User: What surface does this 68-residue minibinder cover? Its target is a C_GCAxxG_C_C family protein from Betaproteobacteria, or possibly one domain of it.

Target: MVDTEQIKASALDAQTRCYRKIHHDTWAFRDCLSGLLAQPGLSAETRLGVAYFGWVGALNSLRVGMAGAEETANEFLPQFRQLQKKLKVDDAMLCTSIEGDCTARTARMLQAEAALPKAPASQRPARARDVDGHQH

Starting binder: MKSKEQLKEIKKQIKKLSKYDQYLINRKINKFFKNNPKATEKEKQKFLDEIEEIVEDYKSFQKIILSQ

Predicted complex (target, then binder):
């Protein structure tokens, strides 16, 4: 059984460290969370908590038109889904563990994911290899 | 008719959010009415339905902070 308490604790820690950055802009929020994810030795549960928080925060930002929201959503969504698959935790289990009853939010997350523009024009360093990159 | 009551309730719910989140959501509301001064009642209600969803999602996001 996946350790949902660790996932929740990780999301809470990400919130404590990075939430206020979203008031600056969504890129600042993204950069703060990416810093947390760059640490060595993180469990998959810890990474999922951070990615979940990044995804949900970006969705909120997107709906009110904040700068960087789309880019941030596209950065954390794949990580979020990959980690969910690895840990075999679905949206309902995750959202309920972290936020309580969130059936409507889960439905809106799926709608937002389907509507998220993944047009090739906006993602110039899109390949994940650039993060590993020594090409600058 | 109905959109005025809907907006009044939404404003009450917005007050439960952080000051900055209130600012962001109110900015979106103000922009809609500025850009759509001749919106029909149905158009206003549809927009405000979307705002209700946004407020609910922001309240849920805030709950992570509060519910630990």
């Amino acid at each position: 059984m996946v350790d949902t308490e660790q996932i929740k604790a990780s999301a809470l820690d990400a919130q404590t460290r990075c939430y206020r950055k979203i008031h600056h802009d969504t890129w600042a929020f993204r950069d703060c969370l990416s810093g947390l994810l760059a640490q060595p030795g993180l469990s998959a549960e810890t990474r999922l908590g951070v990615a979940y928080f990044g995804w949900v925060g970006a969705l909120n930002s997107l709906r009110v038109g904040m700068a960087g929201a789309e880019e941030t959503a596209n950065e954390f969504l794949p990580q979020f889904r990959q980690l969910q698959k690895k840990l075999k935790v679905d949206d309902a289990m995750l959202c309920t563990s972290i936020e309580g009853d969130c059936t409507a939010r889960t439905a809106r997350m799926l709608q937002a994911e389907a509507a998220l523009p993944k047009a090739p024009a906006s993602q110039r360093p899109a390949r994940a290899r650039d993060v590993d990159g020594h090409q600058h | 008719m109905k959109s005025k009551e809907q907006l009044k309730e939404i404003k009450k719910q917005i007050k439960k959010l952080s000051k900055y989140d209130q600012y962001l959501i109110n900015r979106k509301i103000n922009k809609f009415f500025k850009n759509n001064p001749k919106a029909t009642e149905k158009e206003k209600q549809k927009f405000l339905d979307e705002i209700e969803e946004i407020v609910e999602d922001y309240k849920s996001f805030q709950k992570i902070i509060l519910s630990q």

Advisor: Its second and third helices cover a mostly helical patch that includes target Y19, H23, N60, V64 and the arginines R63, R105 and R108. All structures and binding effects here are computed, and only experiments could confirm them.

User: Does the binder mutation Y58→A reduce predicted affinity?

Advisor: Yes, sharply. Y58, on helix 3, hydrogen-bonds to the backbone of target N60 and lies against N60 and V64. Alanine has neither the ring nor the hydroxyl, and the variant finds no reliable placement on the target.

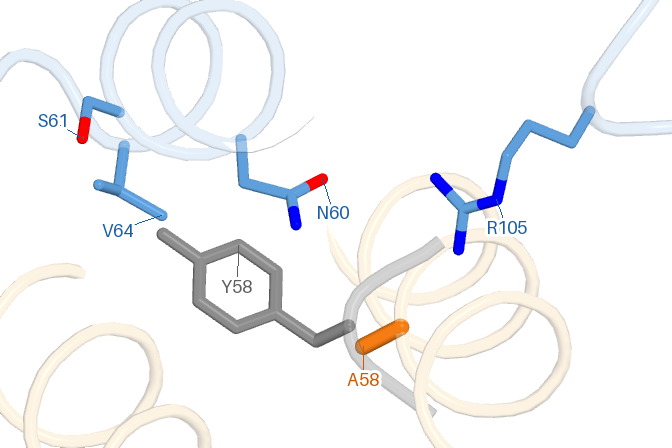
Y58→A near target N60 and V64, with the old side chain gray, the new one orange and target residues blue. The close-ups each come from a single predicted structure, whose polar contacts are dashed; the discussion ignores those that don't recur across predictions.

User: How does D57→Q, next door, alter the interaction?

Advisor: The predicted interaction is diminished. Aspartate forms salt bridges with target R63 and R108. Neutral glutamine hydrogen-bonds to target N60 and R63 and rests against R108, which apparently does not make up for the lost charge pairing.

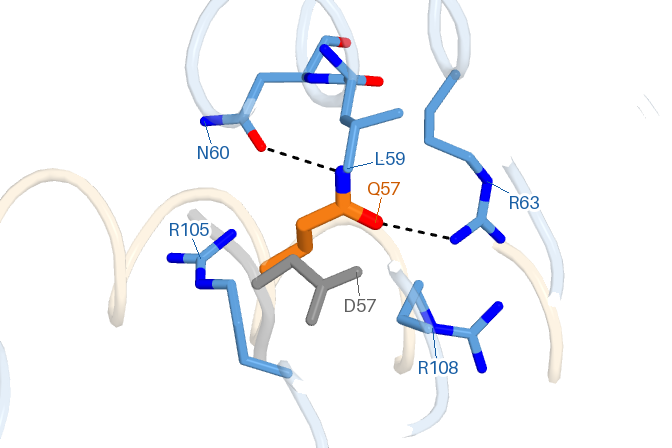
D57→Q among target N60, R63, R105 and R108.

User: How does Y20→V, on helix 2, affect recognition?

Advisor: Predicted recognition improves. Tyrosine hydrogen-bonds to the backbone of target H23, whereas valine sits against target Y19 and R20. The binder shifts: its Y23 takes over the bond to H23, L24 reaches target I22 and R27 reaches target M66, though K28 lets go of target R63. The smaller residue probably allows a better seating. This variant becomes the working design.

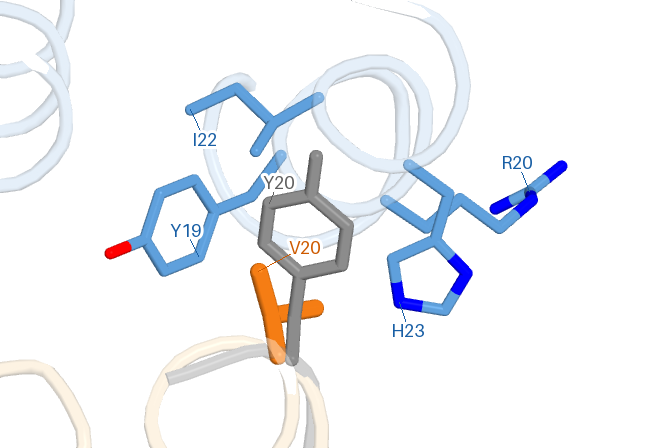
Y20→V near target Y19, R20 and H23, with the old binder laid onto the new pose.

User: What happens to binding with D57→R?

Advisor: It is predicted to get much weaker, and no dependable pose emerges. A positive side chain replaces the partner of target R63 and R108, so repulsion is a likely cause.

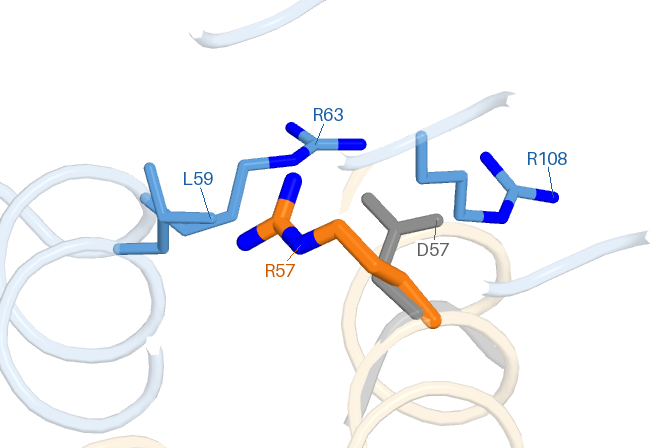
D57→R near target L59, R63 and R108, with the variant laid onto the earlier design's pose.

User: Does the Q62→W variant bind more tightly than the working design?

Advisor: No, about as tightly in the prediction. Glutamine, on helix 3, only grazes target R105, while tryptophan lies against target Q15, Y19 and F53. The binder shifts, its F61 leaves target R105, and its K63 comes near that same positive residue, which may offset the new packing. Q62 stays.

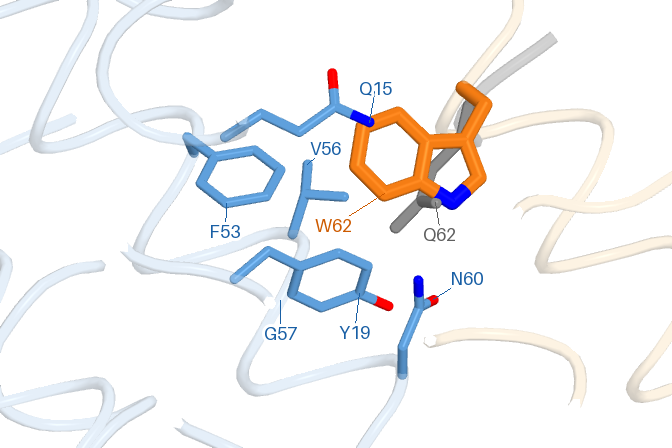
Q62→W near target Q15, Y19 and F53.

User: Is the E50→L variant a stronger binder?

Advisor: No, it is predicted to be roughly equivalent. This helix 3 glutamate has no lasting target contact, and leucine merely brushes target R63. The pose shifts without a clear gain, so E50 stays.

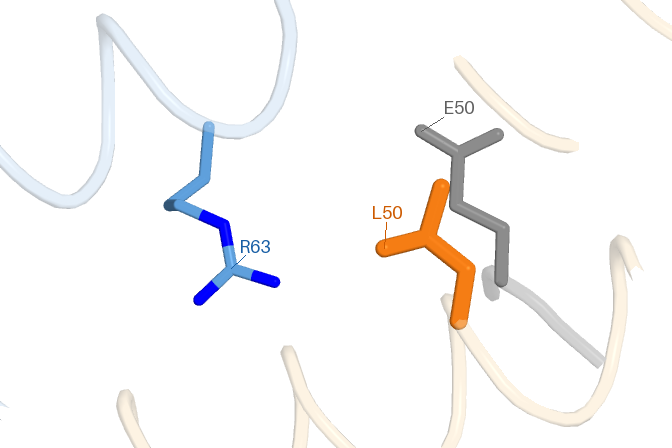
E50→L near target R63.

User: Does D21→A reduce affinity?

Advisor: Yes, predicted affinity falls steeply. D21, on helix 2, hydrogen-bonds to target Y19, which alanine hardly reaches. The binder moves, losing the bond from its Y23 to target H23 and the contact from its L24 to target I22. The aspartate probably helps hold this helix in place.

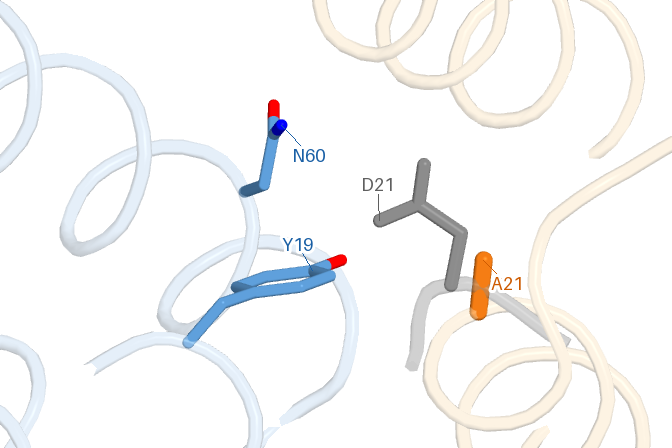
D21→A near target Y19 and N60.

User: How does V20→W change the interaction?

Advisor: The modelled interaction is diminished. Tryptophan trades valine's contacts with target Y19 and R20 for H23, as the original tyrosine did. In the shifted pose, binder Y23 loses H23 and L24 loses target I22. A large ring here seems to compete with Y23, so valine stays.

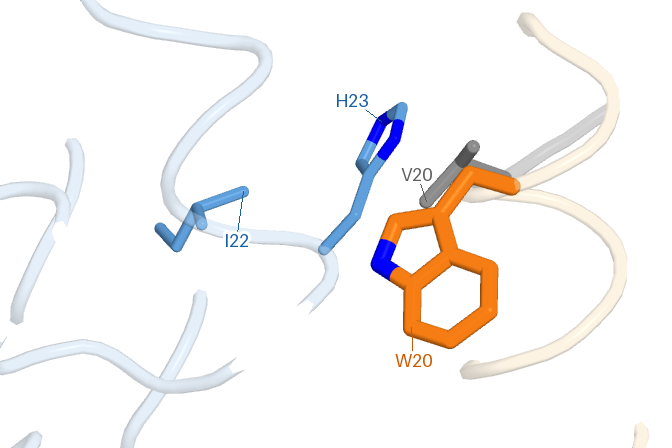
V20→W near target I22 and H23, with the old binder laid onto the new pose.

User: What does Y23→T do to recognition?

Advisor: Predicted recognition worsens greatly. Binder Y23 lies against target H23 and hydrogen-bonds to its backbone, while threonine, probably too short, keeps no stable contact. The pose changes, and binder R27 also loses target M66.

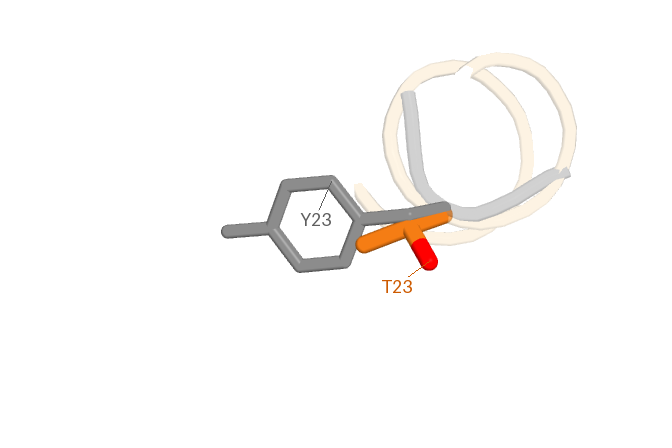
Y23→T with the old binder laid onto the new pose and no target residue close enough to draw.

User: What happens if we go with Y58→V?

Advisor: Binding is expected to get far weaker. In the working design, tyrosine bonds to the backbone of target N60 and presses against N60 and R63. Valine only skims N60 and has no side-chain hydrogen-bond donor.

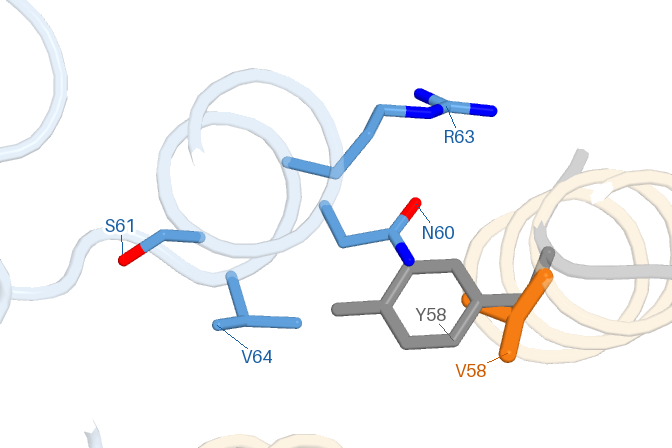
Y58→V near target N60, R63 and V64.

User: Does the longer Y58→L bind more tightly than the working design?

Advisor: No, far less tightly by prediction, and its placement is uncertain. Leucine cannot make the bond to target N60 either. Together with alanine and valine, this suggests a need for tyrosine's ring, its hydroxyl or both.

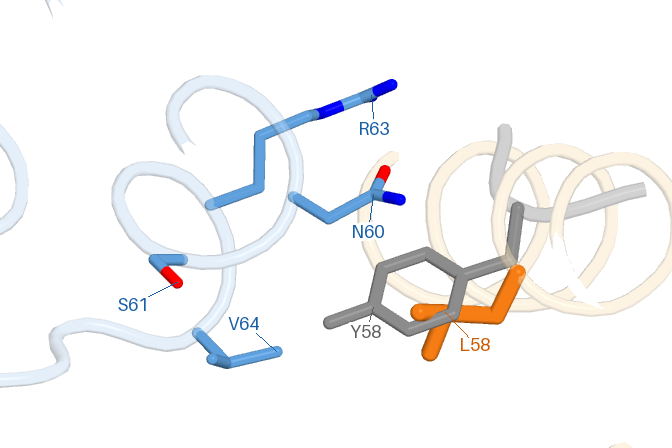
Y58→L near target N60, R63 and V64.

User: Is the I64→L variant stronger?

Advisor: No, the two are computed to be about equivalent. Near the end of helix 3, isoleucine rests on target I98 and E99. Leucine keeps I98 and swaps E99 for target A11, L12 and Y52. Either hydrophobic shape seems to fit, and I64 stays.

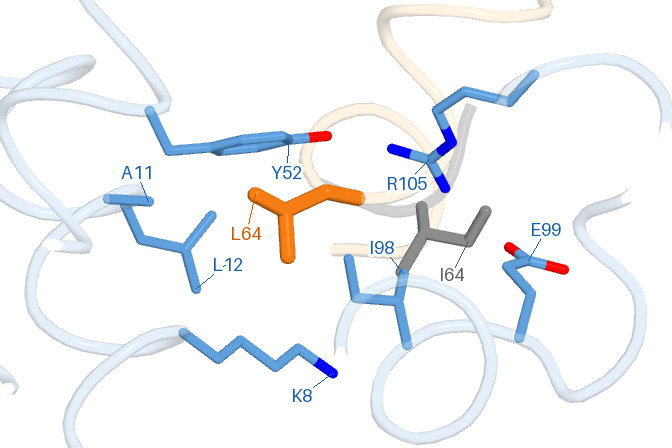
I64→L among target A11, L12, Y52, I98 and E99.

User: Does I54→M, also on helix 3, reduce affinity?

Advisor: Yes, the predicted loss is large. Both side chains touch target R63 and V64, so the direct contacts do not explain it. Binder F61 loses target L59 and M109, hinting that flexible methionine supports the neighbouring packing less well.

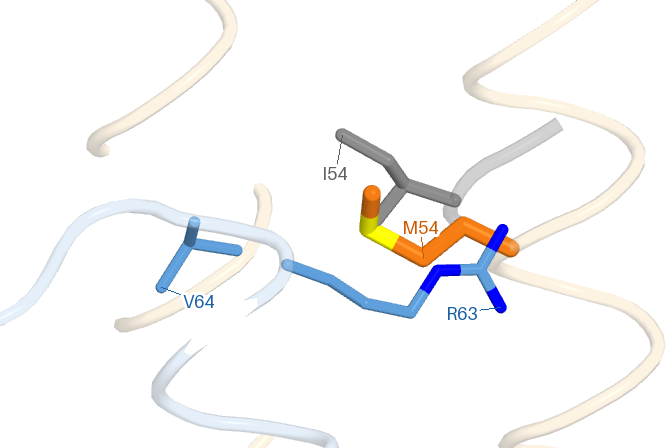
I54→M beside target R63 and V64.

User: How does E53→D alter the interaction?

Advisor: It leaves the predicted interaction essentially unaltered. This helix 3 glutamate hardly meets target R63, whereas aspartate forms salt bridges with R63 and R108. Binder I54 loses target V64 and F61 loses target L59, perhaps cancelling the gain. E53 stays.

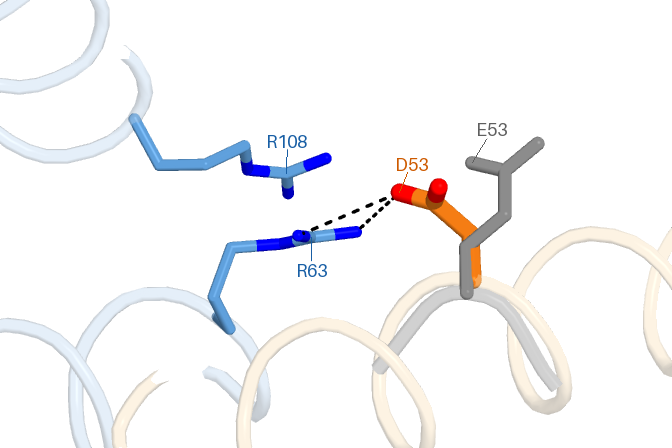
E53→D near target R63 and R108.

User: How does D57→F affect recognition?

Advisor: Recognition is predicted to improve. The salt bridges to target R63 and R108 disappear, and phenylalanine lies against both arginines and target L59. An aromatic ring can engage arginine's flat, charged end and its hydrocarbon stem, which may explain why it gains where glutamine and arginine lose. The mutation joins the working design.

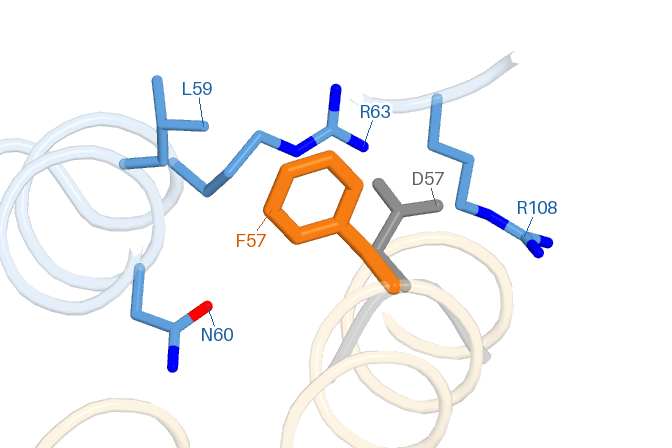
D57→F among target L59, R63 and R108.

User: What happens to binding with L17→V?

Advisor: It gets much weaker in the prediction. Neither residue holds a contact with the target from this binder loop, and the few new contacts elsewhere do not explain the loss. Leucine may support the binder's own shape.

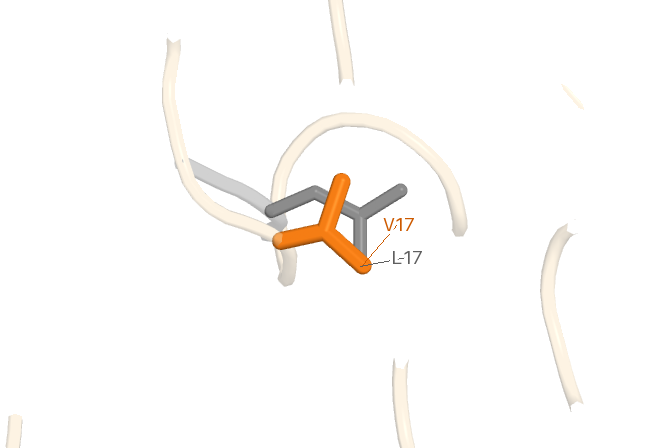
L17→V, with no target residue close enough to draw.

User: Does the D21→N variant bind more tightly than the working design?

Advisor: No, it is predicted to bind less tightly. Asparagine keeps both the hydrogen bond and the packing with target Y19, so the contacts give no clear reason. Charged aspartate may simply accept that bond more strongly, and it stays.

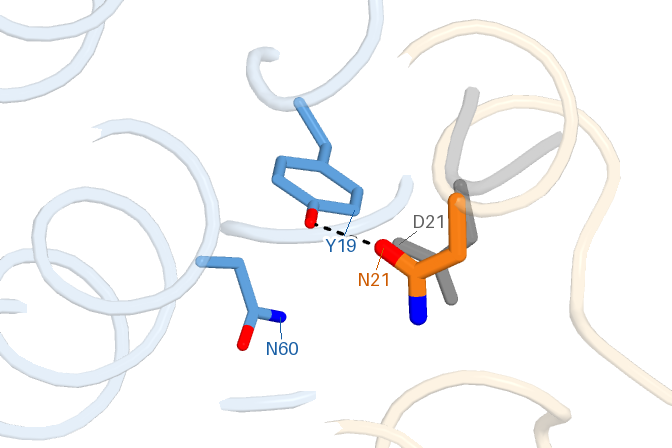
D21→N near target Y19 and N60.

User: Which design is best overall?

Advisor: The one carrying Y20→V and D57→F. It is predicted to bind far better than the starting design, with a confidently modelled interface.

Final binder: MKSKEQLKEIKKQIKKLSKVDQYLINRKINKFFKNNPKATEKEKQKFLDEIEEIVEFYKSFQKIILSQ

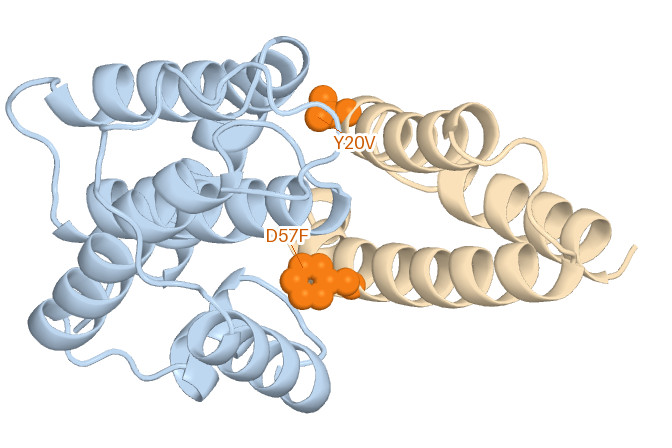
The final complex, with the target pale blue, the binder pale orange and the side chains at mutated positions 20 and 57 as orange spheres.

User: What does this target want from a binder?

Advisor: On helix 2, the predictions favor a small hydrophobic residue at 20 against target Y19 and R20, aspartate at 21 to hydrogen-bond with Y19, and tyrosine at 23 against target H23. On helix 3, they favor isoleucine at 54 beside target R63, phenylalanine at 57 among target L59, R63 and R108, and tyrosine at 58 reaching the backbone of target N60. Binder L24, F61 and I65 add hydrophobic packing, though no variant tests them, and position 64 accepts isoleucine or leucine.

The predictions disfavor large rings at 20, alanine or asparagine at 21, threonine at 23, methionine at 54, glutamine or especially arginine at 57, and aliphatic replacements at 58. They also favor keeping binder L17, although it lies off the interface. Extra contacts alone, as with tryptophan at 62 or aspartate at 53, bring no clear predicted gain.